Nanobody design against ribosomal protein uL29

The target was the bacterial large ribosomal subunit protein uL29.

Target sequence: MAELKLKEIRRQLREMSDEDLRKEIAANRAALYDMRRQNALHQLKDTAAIRKARRQIARALTILRERELAREREGKK

Starting nanobody, numbered sequentially along the chain: QVQLQESGGGLVQAGGSLRLSCTTSGLTDILNSMSWFRQAPGEEREFVGAINLLSDSTDYADSVKGRFTISRDNAKNTFYLQMNSLKTEDTAVYYCAASLFQPSRSAKSYKYWGQGTQVTVSS

Modelled complex:
């Protein structure tokens, strides 16, 4: 079950353009800022939400880095 | 797989209120946003409002701000659209949509859609 969930998340992230991935990263960073403030005030109901947002940022950054490295390898030809 | 099912549509007099429901099932814990859209005959789907499922922050189209409210009941896997002070121009098929990603006003950003529920506001 968890493996199927992660596979689908990665599949849909890989369908996104670099521009859309950067927008998703920025949106998650904004959400993290707000949730961390709420959590410090004991107002955040789902404390796993911070971890979920951090993980989504990491997944998107990994895909962008993979694409950057692939472009660098093509440029060395 | 995520499935969405709207309910609660119907006929209501102008000035009245109606609450729509969107029940979710399947792999629902990977969803990060839910949105309501509407479509009047001969028109494109119009953004109504969205909720960020991580932070609970909401965003509304200017045409409905102050009149419509999105809420949720996590125990029931259900989202609500409370529609107050209804106008004849609110007549449309209402759709719920969901995504694995942060909220967007663009329908293209949402992968999962319900089948729609009709809301008719009579004068």
């Amino acid at each position: 079950m968890a493996e199927l969930k992660l596979k689908e998340i990665r599949r849909q992230l890989r369908e996104m353009s670099d521009e859309d991935l950067r927008k998703e990263i920025a949106a998650n960073r904004a959400a993290l800022y707000d949730m961390r403030r709420q959590n410090a005030l004991h107002q955040l109901k789902d404390t796993a939400a911070i971890r979920k947002a951090r993980r989504q940022i990491a997944r998107a950054l990994t895909i962008l880095r993979e694409r950057e490295l692939a472009r660098e390898r093509e440029g060395k030809k | 797989q995520v499935q969405l099912q709207e309910s609660g549509g119907g006929l209501v007099q102008a000035g009245g209120s109606l609450r729509l429901s969107c029940t979710t099932s399947g792999l629902t814990d990977i969803l990060n946003s839910m949105s309501w859209f509407r479509q009047a005959p001969g028109e494109e789907r119009e953004f109504v409002g969205a909720i960020n499922l991580l932070s609970d922050s909401t965003d509304y189209a200017d045409s409905v701000k102050g009149r419509f409210t999105i809420s949720r009941d996590n125990a029931k896997n259900t989202f609500y659209l409370q529609m107050n002070s209804l106008k004849t121009e609110d007549t449309a098929v209402y759709y719920c949509a969901a995504s694995l990603f942060q909220p967007s006003r663009s329908a293209k950003s949402y992968k999962y859609w319900g089948q729609g529920t009709q809301v008719t506001v009579s004068s």

All structures and effects on binding described here came from computation, not from experiment.

The first trial, p.Lys111Asp in the binder's CDR3, was expected to reduce affinity sharply. Lys111 had rested against the target's Gln12, near the like-charged Arg11. Aspartate kept the Gln12 contact and added a hydrogen bond to it, but brought a negative charge close to the target's Glu8. That repulsion probably outweighed the new bond.

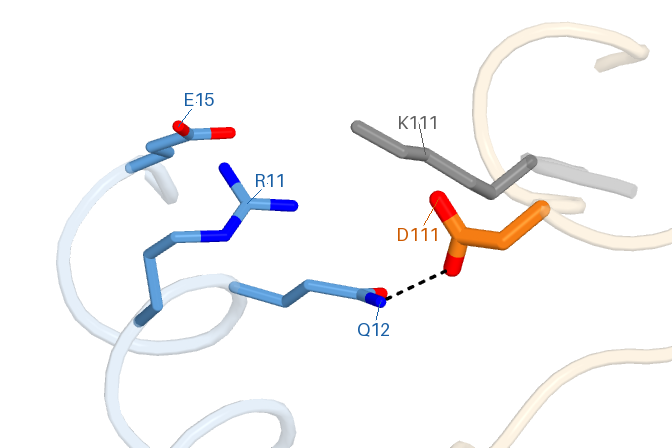
Position 111 in p.Lys111Asp, with the old side chain in gray, the new one in orange and target residues Arg11, Gln12 and Glu15 in blue. Here and below, any dashes link polar atoms that lie close in one sampled model; a bond that most other predictions lack is treated as absent in the text.

The CDR3 replacement p.Gln102Val was predicted to be tolerated, with no gain. Valine kept the backbone hydrogen bond to the target's Glu24 and still touched Glu24 and Ala27. It gave up glutamine's contact and hydrogen bond with Asn28, which therefore seemed dispensable. The starting design was retained.

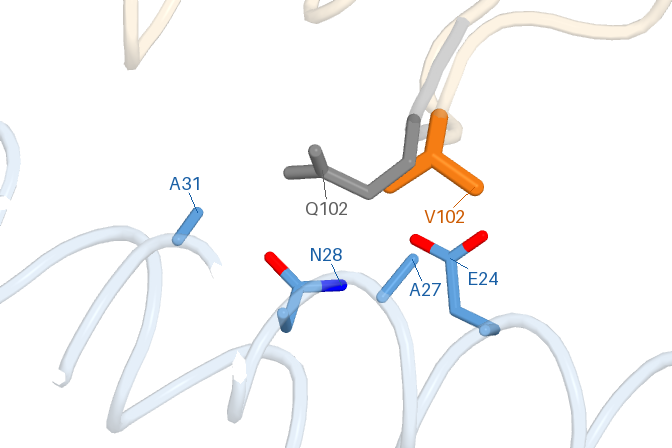
The p.Gln102Val replacement beside target residues Glu24, Ala27, Asn28 and Ala31.

In CDR2, p.Ser55Asn was expected to enhance affinity. Serine had touched the target's Met35, whereas the longer asparagine formed a hydrogen bond with Asp34, an amide being a natural donor for a carboxylate. Elsewhere, the binder's Asp29 gained a backbone hydrogen bond with the target's Lys52, and its Gln102 lost the bond to Asn28. This variant became the best design so far.

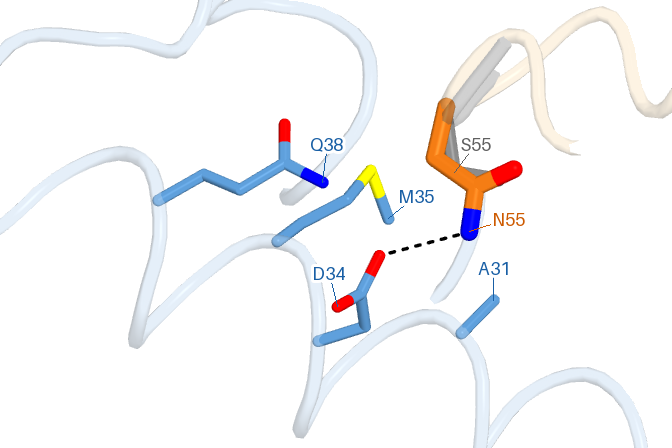
The p.Ser55Asn replacement with target residues Ala31, Asp34, Met35 and Gln38.

A design carrying p.Leu100Ser in CDR3 was predicted to bind worse. Leucine had lain against Glu8, Ile9 and Gln12 on a target helix, and the small, polar serine kept only the backbone hydrogen bond to Gln56. The binder's Asn55 also lost its bond to Asp34, although Gln102 regained its bond to Asn28. The loss of nonpolar cover on the helix was a likely cause.

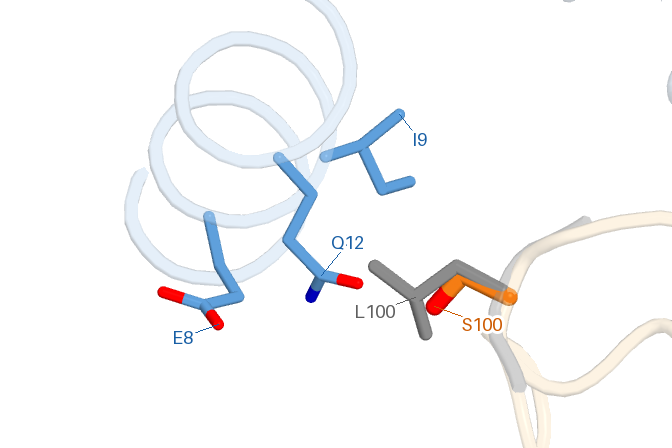
Target residues Glu8, Ile9 and Gln12 around p.Leu100Ser.

The next trial, p.Asn32Tyr in CDR1, left predicted affinity about the same. Asparagine had formed a hydrogen bond with the target's Lys52. Tyrosine bonded to that residue's backbone and laid its ring against Lys52 and Gln56, yet the added contact brought no clear benefit, and it was not kept.

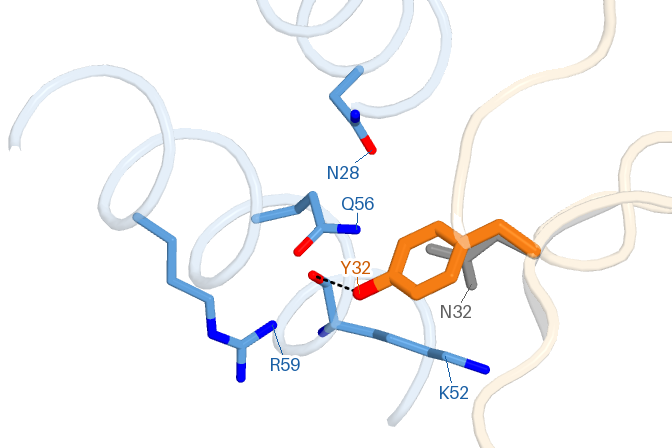
The p.Asn32Tyr replacement near target residues Asn28, Lys52, Gln56 and Arg59.

The CDR3 pair p.Leu100Asn/p.Phe101Val was predicted to be severely damaging. Asn100 retained the target's Ile9 and the backbone bond to Gln56, but lost Glu8 and Gln12. Phe101 had spanned the target's Gln12, Leu13, Met16, Glu24 and Gln56, while valine reached only Gln12 and Met16. The binder's Tyr112 also lost its hydrogen bond to Gln12. Less nonpolar surface was probably buried, though the cost could not be divided between the replacements.

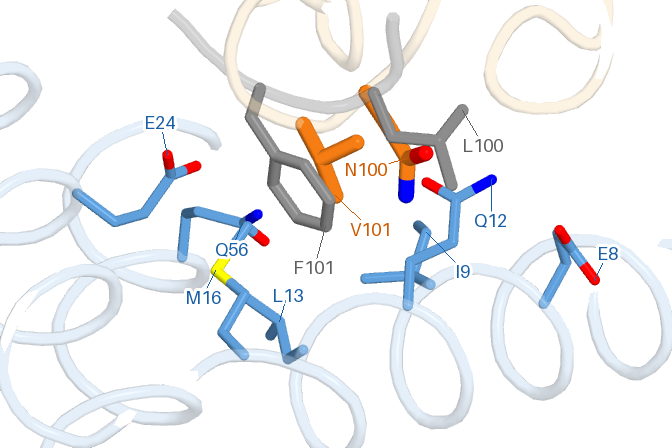
The p.Leu100Asn/p.Phe101Val pair with target residues Glu8, Ile9, Gln12, Leu13, Met16, Glu24 and Gln56.

On its own, p.Leu100Thr was expected to reduce affinity. Threonine touched the target's Gln12, formed a hydrogen bond with it and kept the backbone bond to Gln56. However, it lacked leucine's contacts with Glu8 and Ile9, and the binder's Phe101 no longer met Gln56. A hydroxyl appeared to be a poor substitute for hydrocarbon here.

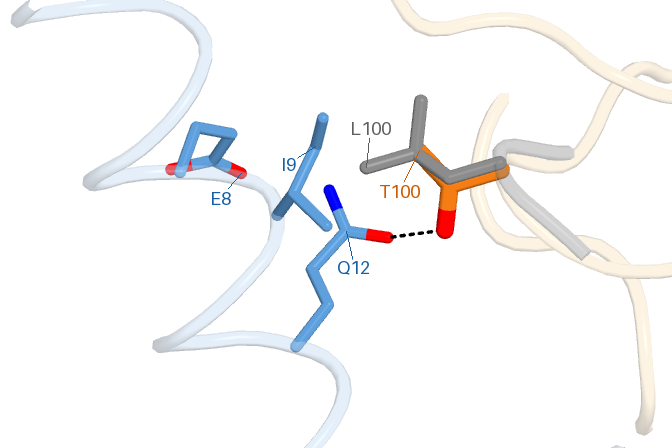
The p.Leu100Thr replacement facing target residues Glu8, Ile9 and Gln12.

With p.Phe101Asn, the nanobody was predicted to bind far worse. No reliable bound arrangement emerged, so the new contacts could not be described. The phenyl ring had covered a patch that included the target's Leu13 and Met16, and a small polar amide was presumably unable to replace it.

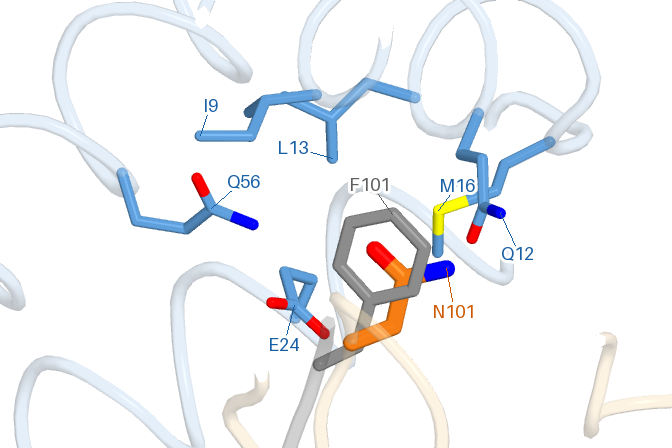
Position 101 in p.Phe101Asn, with target residues Ile9, Gln12, Leu13, Met16, Glu24 and Gln56.

The replacement p.Leu100Val was predicted to be tolerated, although it offered no advantage and was not kept. Like threonine, valine retained the target's Gln12 and the backbone bond to Gln56 while losing Glu8 and Ile9. The binder's Phe101 again lost Gln56, and Asn55 gained contact with Met35. Valine and threonine are similar in shape, so their different outcomes suggested that nonpolar character mattered more than leucine's full reach.

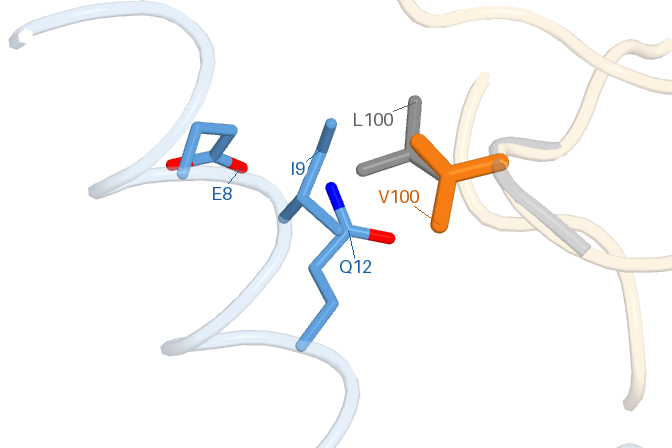
Target residues Glu8, Ile9 and Gln12 beside p.Leu100Val.

At the same position, p.Leu100Trp was expected to reduce affinity greatly. Tryptophan touched the target's Glu8 and Ile9 and preserved the backbone bond to Gln56, but lost Gln12, while the binder's Gln102 lost contact with Asn28. The bulky ring may have disturbed the seating of CDR3, implying a size limit at this site.

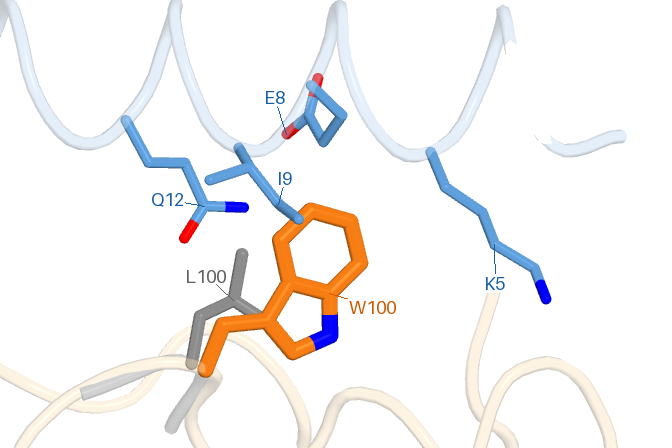
The p.Leu100Trp replacement with target residues Lys5, Glu8, Ile9 and Gln12.

Combining CDR2 and CDR3 changes, p.Leu54Ser/p.Gln102Ile was predicted to be highly damaging. Leu54 had nestled among the target's Met35, Ala49, Lys52 and Ala53, and Gln102 had lain along Glu24, Ala27 and Asn28. The variant could not be placed on the target with confidence. Because valine had been tolerated at 102, the loss of the hydrophobic Leu54 was the likelier cause, but neither replacement was tried alone.

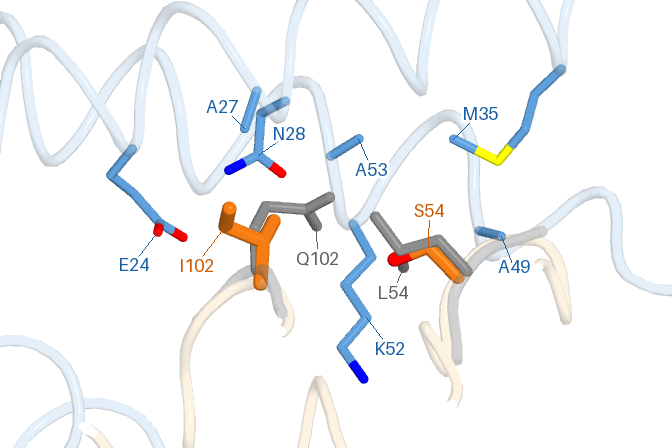
The p.Leu54Ser/p.Gln102Ile pair with target residues Glu24, Ala27, Asn28, Met35, Ala49, Lys52 and Ala53.

The CDR2 replacement p.Ser57Arg was predicted to be advantageous. Serine had made no consistent contact, whereas the long, positively charged arginine reached the target's Asp34 and formed a salt bridge. The binder's Asn55 also gained a backbone hydrogen bond with the target's Gln38. Charge pairing at a previously idle position plausibly explained the gain, and Arg57 joined Asn55 in the best design so far.

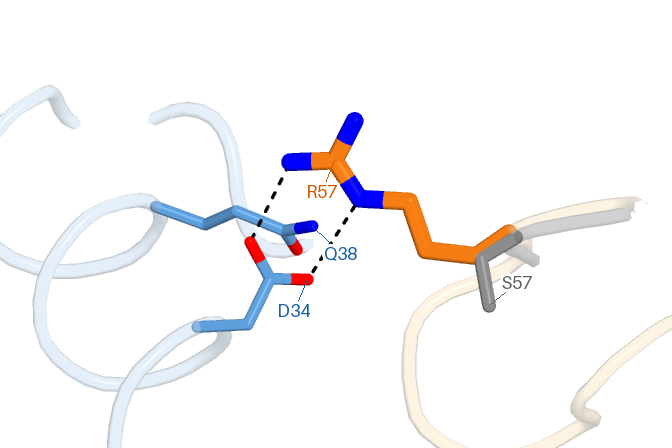
The p.Ser57Arg replacement with target residues Asp34 and Gln38.

Back in CDR3, p.Tyr112Ile was expected to reduce affinity. In the best design so far, tyrosine formed hydrogen bonds with the target's Glu8 and Gln12. Isoleucine, shorter and without a hydroxyl, made no lasting contact. The return of the bond between the binder's Gln102 and the target's Asn28 apparently did not compensate.

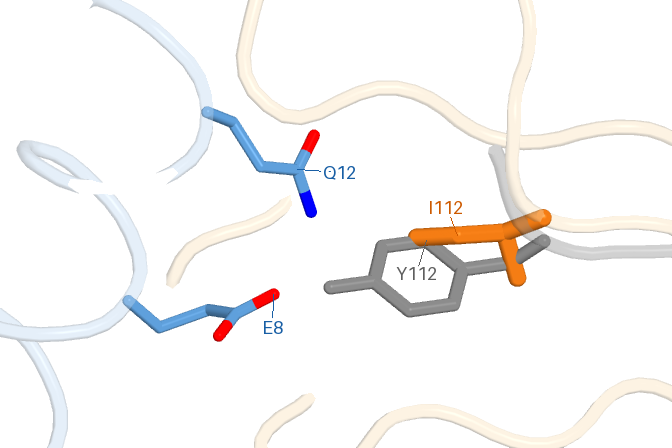
Target residues Glu8 and Gln12 near p.Tyr112Ile.

A design with p.Asn32Gln/p.Ser104Arg, in CDR1 and CDR3, was predicted to bind better. Asn32 had by then only grazed the target's Lys52 and Gln56, and glutamine extended this faint contact to Glu24 and Asn28. Ser104 had no regular partner, while arginine lay against the target's Lys23, presumably through the hydrocarbon parts of these like-charged side chains. The contacts did not clearly explain the gain, and neither replacement could be credited alone. Both were carried forward.

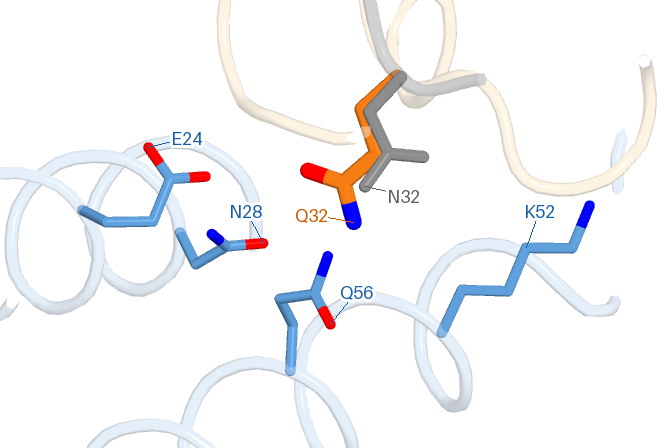
The p.Asn32Gln replacement with target residues Glu24, Asn28, Lys52 and Gln56.

The trial of p.Leu54Tyr/p.Lys111Tyr was expected to reduce affinity. Tyr54 touched the same target residues as leucine: Met35, Ala49, Lys52 and Ala53. Lys111 now formed a salt bridge with the target's Glu15, and tyrosine exchanged this for a hydrogen bond while keeping contact with Gln12. The lost charge pair, a poorer fit of the ring at 54, or both could have been responsible.

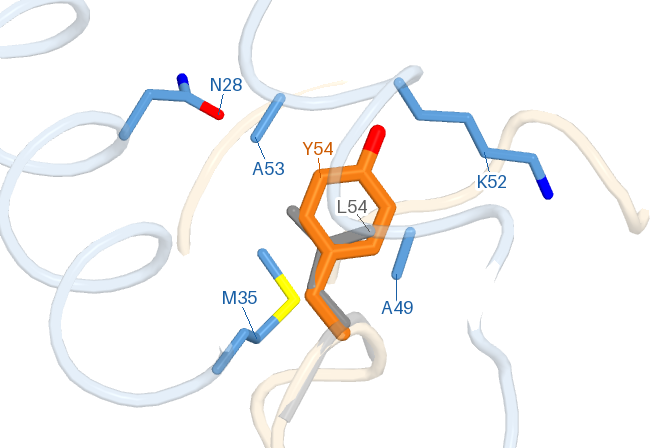
The p.Leu54Tyr replacement among target residues Asn28, Met35, Ala49, Lys52 and Ala53.

In CDR2, p.Asp56Gly was predicted to be neutral. Aspartate had only brushed Lys45 in a target loop, and glycine made no persistent contact. The opposite charges had apparently contributed little, and the best design so far stayed unchanged.

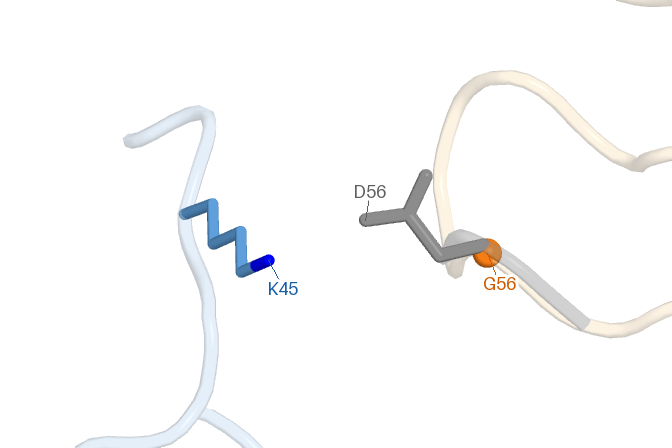
The p.Asp56Gly replacement near target residue Lys45.

The CDR3 replacement p.Ser109Gly was expected to leave affinity essentially unchanged. Neither serine nor glycine engaged the target consistently, which fitted a position away from the interface. It was not kept.

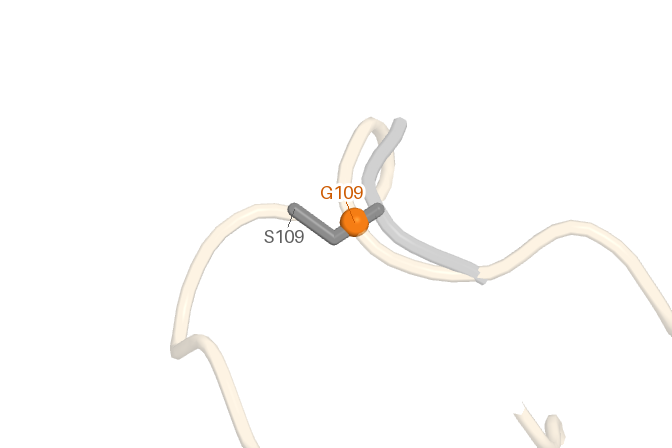
The p.Ser109Gly replacement, with no target residue close enough to be drawn.

The best design overall carried p.Asn32Gln/p.Ser55Asn/p.Ser57Arg/p.Ser104Arg. It was predicted to bind far better than the starting nanobody, and its interface was modelled with confidence.

Final sequence: QVQLQESGGGLVQAGGSLRLSCTTSGLTDILQSMSWFRQAPGEEREFVGAINLLNDRTDYADSVKGRFTISRDNAKNTFYLQMNSLKTEDTAVYYCAASLFQPRRSAKSYKYWGQGTQVTVSS

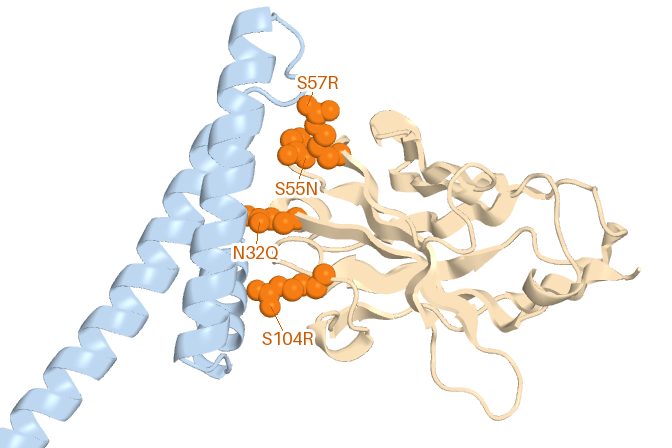
The whole final complex, with the target in pale blue, the binder in pale orange and the side chains that differ from the start as orange spheres.

For this target, the predictions favored a nonpolar center in CDR3: a medium-sized aliphatic residue, leucine or valine, at binder position 100, and phenylalanine at 101 over the target's Leu13 and Met16. Around it they favored Lys111 near the target's Glu15 and Tyr112 bonded to Gln12. In CDR2, the hydrogen bond donor Asn55 and the positive Arg57 suited the target's Asp34. Leu54 beside the target's Met35 appeared worth keeping, and Gln32 with Arg104 was favorable, though that evidence came from paired replacements. The binder's Leu27, Asp29 and Ile30 held the target's Lys5 and Ile9 region but were never varied, while positions 56, 102 and 109 each tolerated a smaller residue. The predictions argued against polar or very bulky residues at 100, a small polar residue at 101, a negative charge at 111 and loss of the tyrosine at 112.